# A nanobody against an RlpA-like barrel, substitution by substitution

Our target is a bacterial RlpA-like protein with a double-psi beta-barrel domain: MKKLFLSILMIALTAAPGQAQSATYYSSRYQGRKTASGVRFSNSQPMAAHPSLPFGSKVKVTNRKNGKSVIVRVVDRCRCSIDLSQAAFRQIGSLKSGRIPVRIQVLN

And here is the nanobody we start from: QLQLVESGGGLVQAGGSMRLSCAASGTISGFFMGWHRQAPGKQRELVAKIVLGSTDYDDSVKGRFTISRDNTKNTVYLQMNSLKVEDTAVYYCAAKEGLKDPTSYWGQGTQVTVSS

A model of the two together, with the target as the first chain:
């Protein structure tokens, strides 16, 4: 009788920089308040916060679960991957989700 | 990591003036900068804030205190005029990066004592 020990190779999944990106959204209490760029925030406009992209940058944000995308302009800073206006978040997911996995692509 | 160091505190007579400085270890362009104070036995309170060119003040200091900054020196100032004994406190420089961020960077504080 041959005893074969199948060694299961455990592949260590290492997250690449930016692979764990997620989006959430601004609450209504931020409406009309001045952002880090000086632009006044509006939950009805395609506005976003990003940790480092230049203000005014356009980004395409894709929901990785459903493939839906939205284009937003960076107007604010955050300690986050990206925070969206509610209007932008609704284009790609439900506000009930709170946080969704995304891909961020810088546009020009 | 942004580091903040306050200076310029000390003893001053009521009715006098004093300027506080807050030296930052890096660029402060685009940061929400502010001064807070804490009097003995009281909670820390916001005194003044600035982001870009927009300023705002606590009602107790309006017309007497002016916040300003020099981005080329990475320094924030608090000019305090017509000082009152009630202005006696430790003054802290503070910063945050985004509108919805909590205040993330604090200096160690500088004592201001206003005597009558």
């Amino acid at each position: 009788m041959k005893k074969l020990f199948l060694s299961i190779l455990m592949i260590a999944l290492t997250a690449a920089p930016g692979q764990a990106q997620s989006a959430t959204y601004y609450s209504s209490r931020y409406q009309g308040r001045k952002t880090a760029s000086g632009v006044r925030f509006s939950n009805s406009q395609p506005m976003a916060a990003h940790p480092s992209l230049p203000f005014g940058s356009k980004v395409k944000v894709t929901n990785r679960k459903n493939g839906k995308s939205v284009i937003v302009r960076v107007v604010d800073r955050c300690r986050c991957s990206i925070d969206l206006s509610q209007a932008a978040f609704r284009q790609i997911g439900s506000l009930k989700s709170g946080r969704i996995p995304v891909r961020i692509q810088v546009l020009n | 990591q942004l580091q903040l160091v306050e200076s310029g505190g000390g003893l001053v007579q009521a009715g006098g003036s004093m300027r506080l400085s807050c030296a930052a270890s890096g660029t402060i362009s685009g940061f929400f900068m502010g001064w807070h104070r804490q009097a003995p036995g009281k909670q820390r309170e916001l005194v003044a804030k600035i982001v870009l060119g927009s300023t705002d003040y606590d009602d107790s200091v309006k017309g007497r205190f002016t916040i300003s900054r020099d981005n080329t020196k990475n320094t924030v100032y608090l000019q305090m005029n017509s000082l009152k004994v009630e202005d006696t406190a430790v003054y802290y420089c503070a910063a945050k990066e985004g509108l919805k961020d909590p205040t993330s960077y604090w200096g160690q504080g500088t004592q201001v004592t206003v005597s009558s």

Numbering runs sequentially along each chain, without an antibody scheme. Every structure and binding effect here is a model prediction, so experiments might tell a different story.

Let's walk around the site. From the binder's CDR1 and CDR2, Phe32, Leu52 and Ser54 line the target's stretch from Lys34 to Ser37. In CDR3, Leu99 lies against the target's Tyr30, Arg33 and Thr35, Lys100 forms a salt bridge with its Asp83, and Asp101 and Ser104 meet its loop at Cys78 and Arg79. This design is our first running best.

## Around the target's Arg77 loop

If V51P and G98N are introduced, the predicted verdict is impaired binding. The binder's Val51 only brushes target Lys34, and Gly98 grazes target Asp76 and Arg77, yet this candidate has no reliable pose. Proline may distort CDR2, or asparagine may crowd CDR3. We keep the starting design.

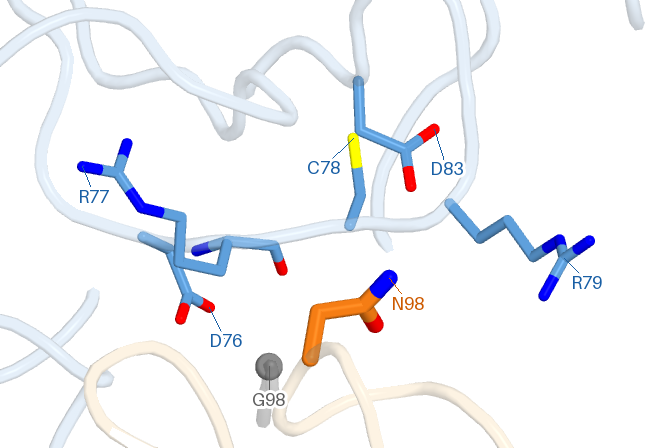
G98N near target Asp76, Arg77 and Cys78, with the old side chain gray, the new one orange and target residues blue. Only one of the repeated predictions is pictured each time, with dashes for its possible hydrogen bonds; the text counts only contacts that most of the models share.

What is modeled next is G30E with E97P, and it appears to enhance binding. Where Gly30 hardly reaches target Ala36, Glu30 rests on target Phe55 and forms a salt bridge with Arg77. Pro97 settles against target Arg79, which Glu97 only skims. Charge pairing and a stiffer CDR3 could both contribute, and we carry both substitutions forward.

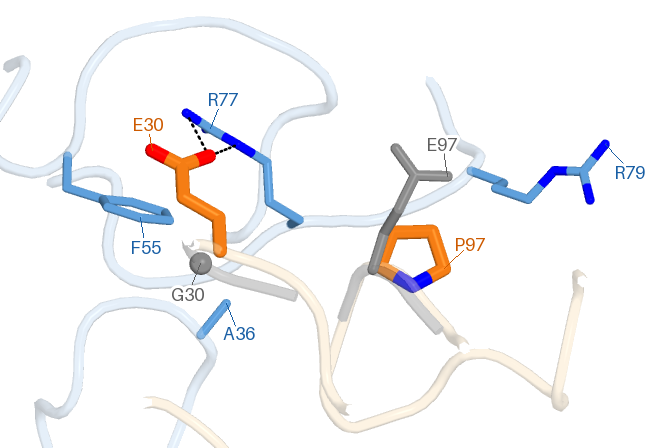
G30E and E97P with target Ala36, Phe55, Arg77 and Arg79.

For the candidate with G53K and G98R, we'd expect binding to be far weaker than the running best's. The binder's Gly53 has no steady partner and Gly98 only glancing ones, but the binder can no longer be placed with confidence. One possibility is that arginine brings too much bulk and positive charge near target Arg77.

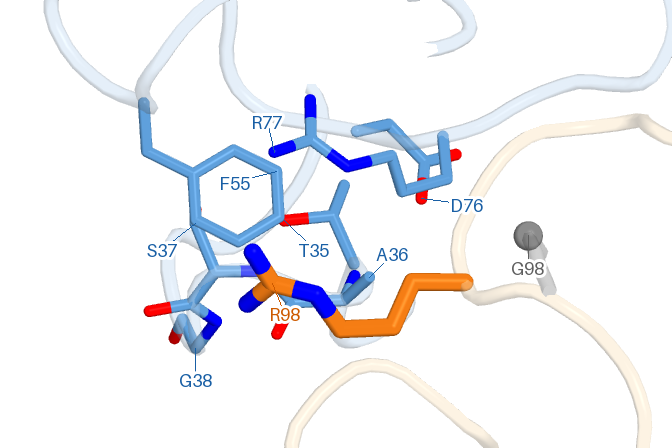
G98R laid onto the earlier pose, with target Ala36, Asp76 and Arg77.

## The CDR2 edge and the flanking loops

With G53K and K100W, the computed hold on the target is much weaker than in the running best. The binder's Lys100 lies along target Tyr26 and Tyr30, pairs with Asp83 and hydrogen-bonds to the Tyr25 backbone. Tryptophan cannot supply that charge, which may explain why no convincing pose emerges, although Lys53 could share the blame.

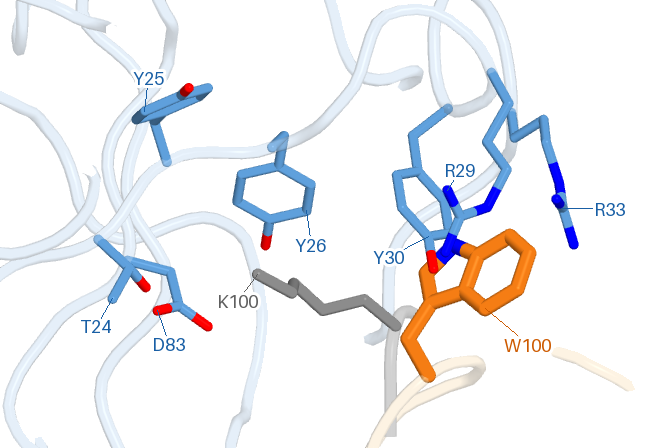
K100W laid onto the earlier pose, among target Tyr25, Tyr26, Tyr30 and Asp83.

If we introduce E30L and S54G, the prediction is severe impairment. Leucine cannot keep Glu30's salt bridge to target Arg77, and glycine removes the side chain resting on target Lys34. Either loss could matter, but the new arrangement is too uncertain to tell us.

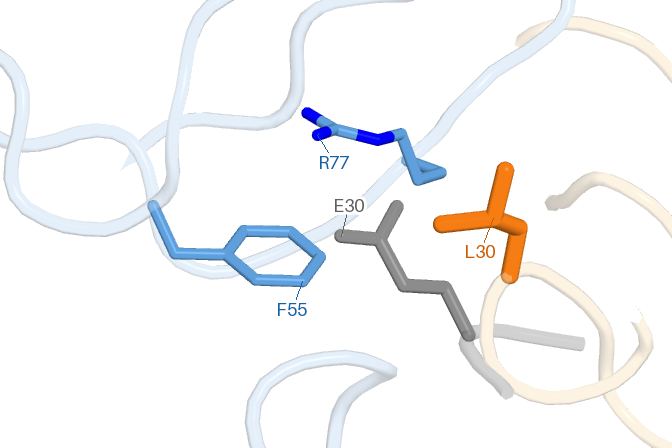
E30L laid onto the earlier pose, beside target Phe55 and Arg77.

Now we model L52Q alone, and it appears to enhance binding greatly. Leu52 simply leans on target Ser37. Gln52 keeps that contact, extends to target Gly38 and hydrogen-bonds to the Ala36 backbone. A loop of small residues leaves its backbone accessible, so an amide plausibly suits it better than a hydrocarbon. This candidate becomes the running best.

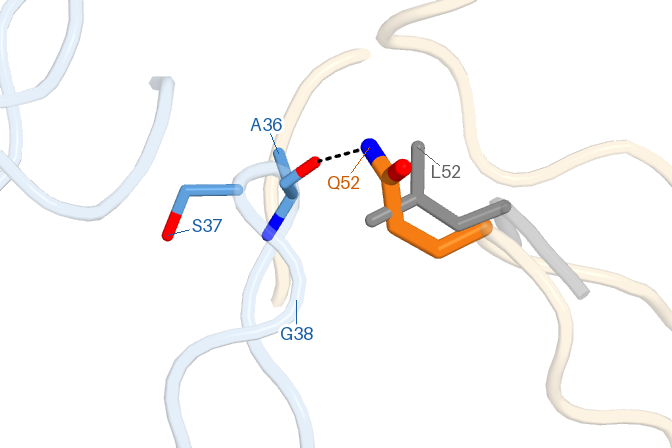
L52Q with target Ala36, Ser37 and Gly38.

## The middle of the site, around the target's Thr35

For G98A with L99N, we'd expect far weaker binding than the running best's. The binder's Leu99 nestles against target Tyr30 and Arg33, with a backbone hydrogen bond to Asp76, whereas this candidate finds no dependable pose. Asparagine probably covers that surface poorly, and even alanine may be awkward at position 98.

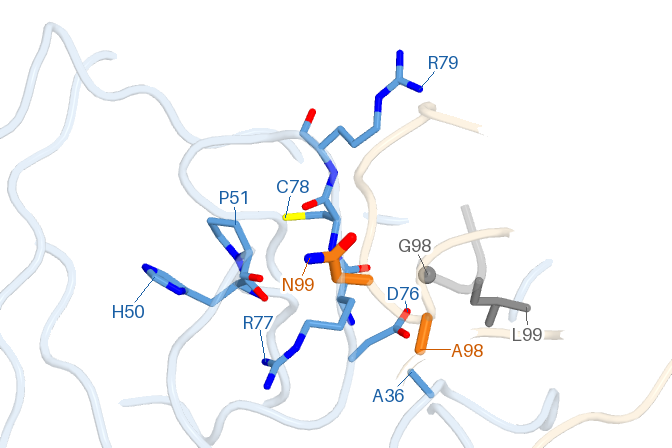
G98A and L99N laid onto the earlier pose, near target Ala36, Asp76 and Arg77.

In the candidate with F32I and D101N, predicted binding is weaker than in the running best. Phe32 covers target Thr35 and Ala36, while Ile32 covers only Ala36. Asp101 sits against target Cys78 and hydrogen-bonds to the Arg79 backbone, while Asn101 merely grazes that loop.

Elsewhere, the binder's Ser54 gains a hydrogen bond and its Asp56 a salt bridge, both to target Lys34. But its Gln52 leaves target Gly38, and its Lys96 approaches the similarly charged target Arg33. So new polar contacts need not add up to a better interface.

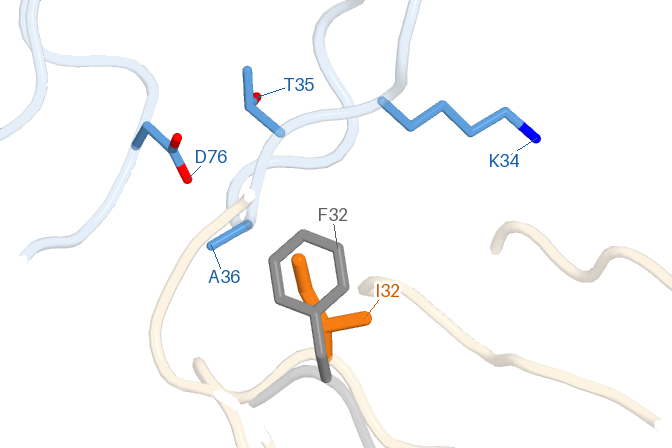
F32I with target Lys34, Thr35, Ala36 and Asp76.

If E30D and L99F go in, the computed verdict is a large impairment. Both substitutions preserve chemical character, yet no trustworthy pose remains. Aspartate may be too short to reach target Arg77 as Glu30 does, and phenylalanine may not fit leucine's place against target Tyr30 and Arg33.

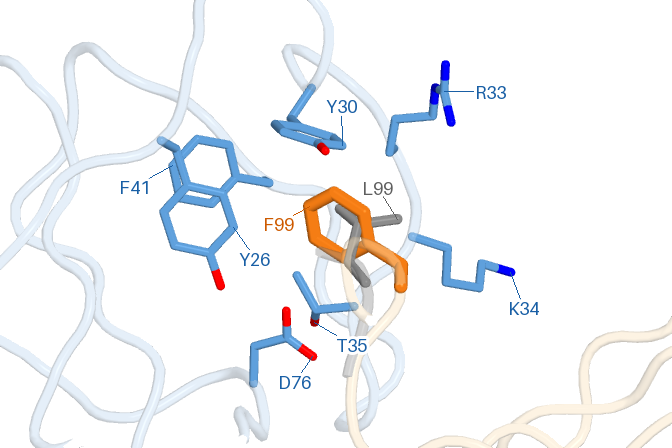
L99F among target Tyr30, Arg33, Thr35 and Asp76.

Here we model F32L with D101Y, and the pair appears to impair binding sharply. Leu32 keeps target Ala36 but loses Thr35, and Tyr101 keeps target Cys78 but loses the hydrogen bond to the Arg79 backbone. With both aliphatic replacements falling short of Thr35, the aromatic ring looks useful, though position 101 changes each time too.

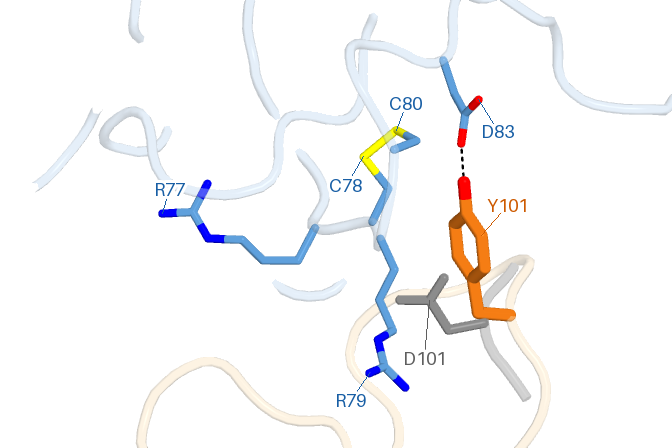
D101Y beside target Arg77, Cys78 and Arg79.

## The rim and the target's tyrosine patch

For G53T with T103P, we'd expect binding to be stronger than the running best's. Neither binder position touches the target steadily, before or after, so direct contacts don't explain this. The binder's Val51 does now rest on target Ala36, suggesting a change in loop shape. Both substitutions join the running best.

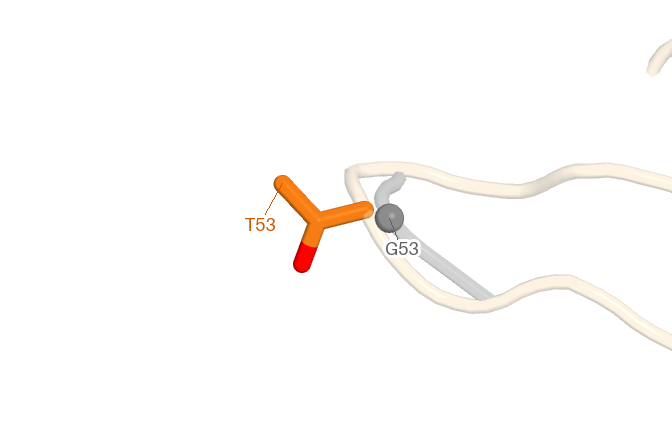
G53T, with no target residue close enough to be drawn.

With Q52Y and L99R, the modeled association is far weaker than in the running best. Tyrosine removes the amide that suits the target's Ala36 backbone, and arginine would put a positive charge where leucine meets target Arg33. Either could explain why the binder's placement becomes uncertain.

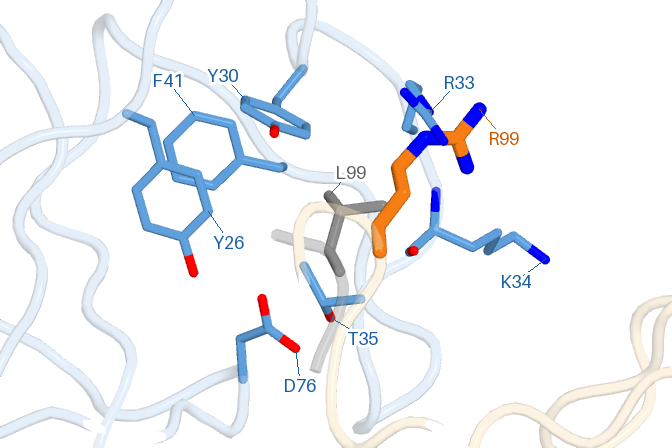
L99R laid onto the earlier pose, among target Tyr30, Arg33 and Thr35.

If K100R and S104L are introduced, we predict essentially no change. Arg100 preserves lysine's salt bridge to target Asp83 and its contact with Tyr26 and Tyr30, trading the Tyr25 backbone hydrogen bond for one to Thr24. Leu104 lies against target Arg79, which Ser104 now only brushes. Either long, positive side chain seems acceptable at position 100, and the running best stays as it is.

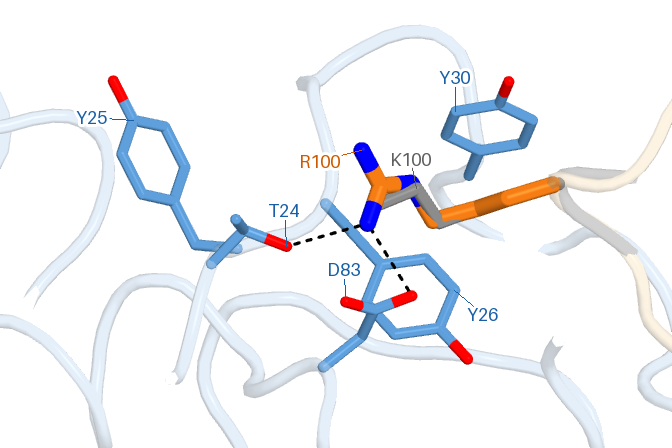
K100R with target Thr24, Tyr25, Tyr26, Tyr30 and Asp83.

## Across CDR2 and CDR3

What we model in this case is V51W with D101W, and it appears to impair binding heavily. The binder's Val51 and Asp101 are compact residues lying against target Ala36 and Cys78, respectively. The candidate has no credible pose, perhaps because one or both tryptophans lack room.

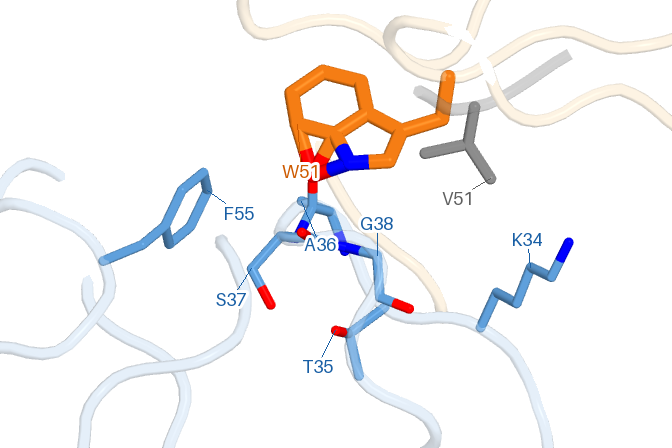
V51W near target Lys34, Thr35, Ala36 and Ser37.

For S54L with K100S, we'd expect binding far below the running best's. Serine has neither Lys100's reach along the target tyrosines nor its charge for Asp83, while leucine adds bulk where Ser54 meets target Lys34. With the pose unresolved, both remain suspects.

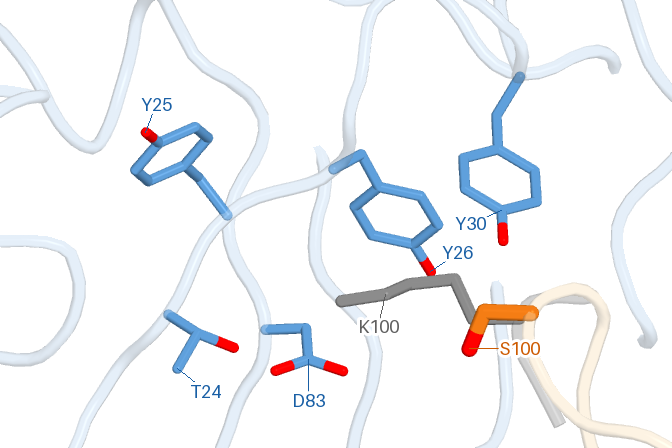
K100S laid onto the earlier pose, with target Tyr26, Tyr30 and Asp83.

In the candidate with V51N and P97I, predicted binding is much weaker than in the running best. Asn51 gives up valine's contact with target Ala36 and only skims Lys34 and Thr35. Ile97 actually sits more firmly against target Arg77 and Arg79 than Pro97, whose touch is light by this stage. Losing valine's fit or proline's rigidity may outweigh that gain.

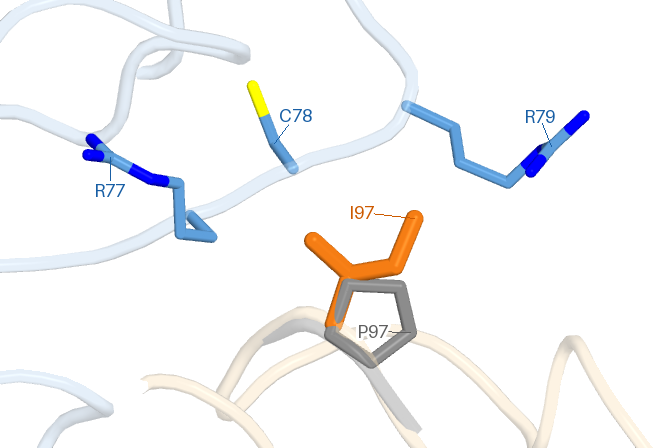
P97I beside target Arg77, Cys78 and Arg79.

## The whole interface

Our best design overall carries G30E, L52Q, G53T, E97P and T103P. Its interface is modeled with confidence, and it is predicted to bind far better than the start.

Here is its sequence: QLQLVESGGGLVQAGGSMRLSCAASGTISEFFMGWHRQAPGKQRELVAKIVQTSTDYDDSVKGRFTISRDNTKNTVYLQMNSLKVEDTAVYYCAAKPGLKDPPSYWGQGTQVTVSS

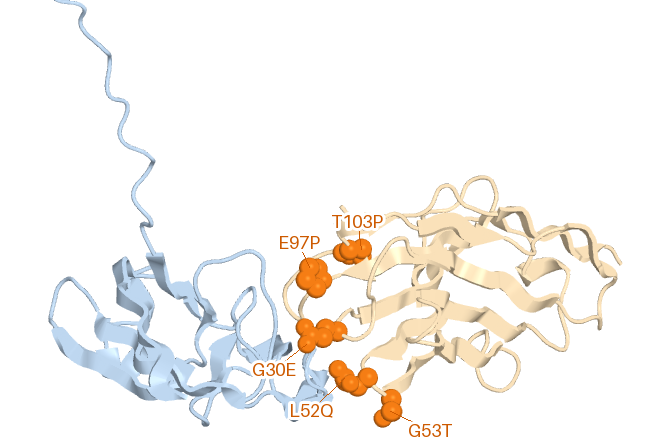
The final complex, with the target pale blue, the binder pale orange and the side chains that differ from the start as orange spheres.

So what does this target want? In the binder's CDR3, the predictions favor leucine at 99 against target Tyr30, Arg33 and Thr35, a long positive side chain at 100 for target Asp83 and the tyrosines, and aspartate at 101 beside target Cys78. In CDR1, they favor glutamate at 30 facing target Arg77, and phenylalanine at 32 over target Thr35 and Ala36.

In CDR2, they favor compact Val51 and Ser54, with Gln52 bonding to the target's backbone. That glutamine is our clearest lesson, because it is the only substitution tested alone. The binder's Thr53, Pro97 and Pro103 may help through loop shape.

The predictions disfavor candidates that replace the binder's Gly98 or Leu99, remove the charge at 100, shorten or neutralize Glu30, or put large aromatics at 51, 52 or 101. Those warnings all come from paired substitutions, so take each as a guide whose individual weight is still uncertain.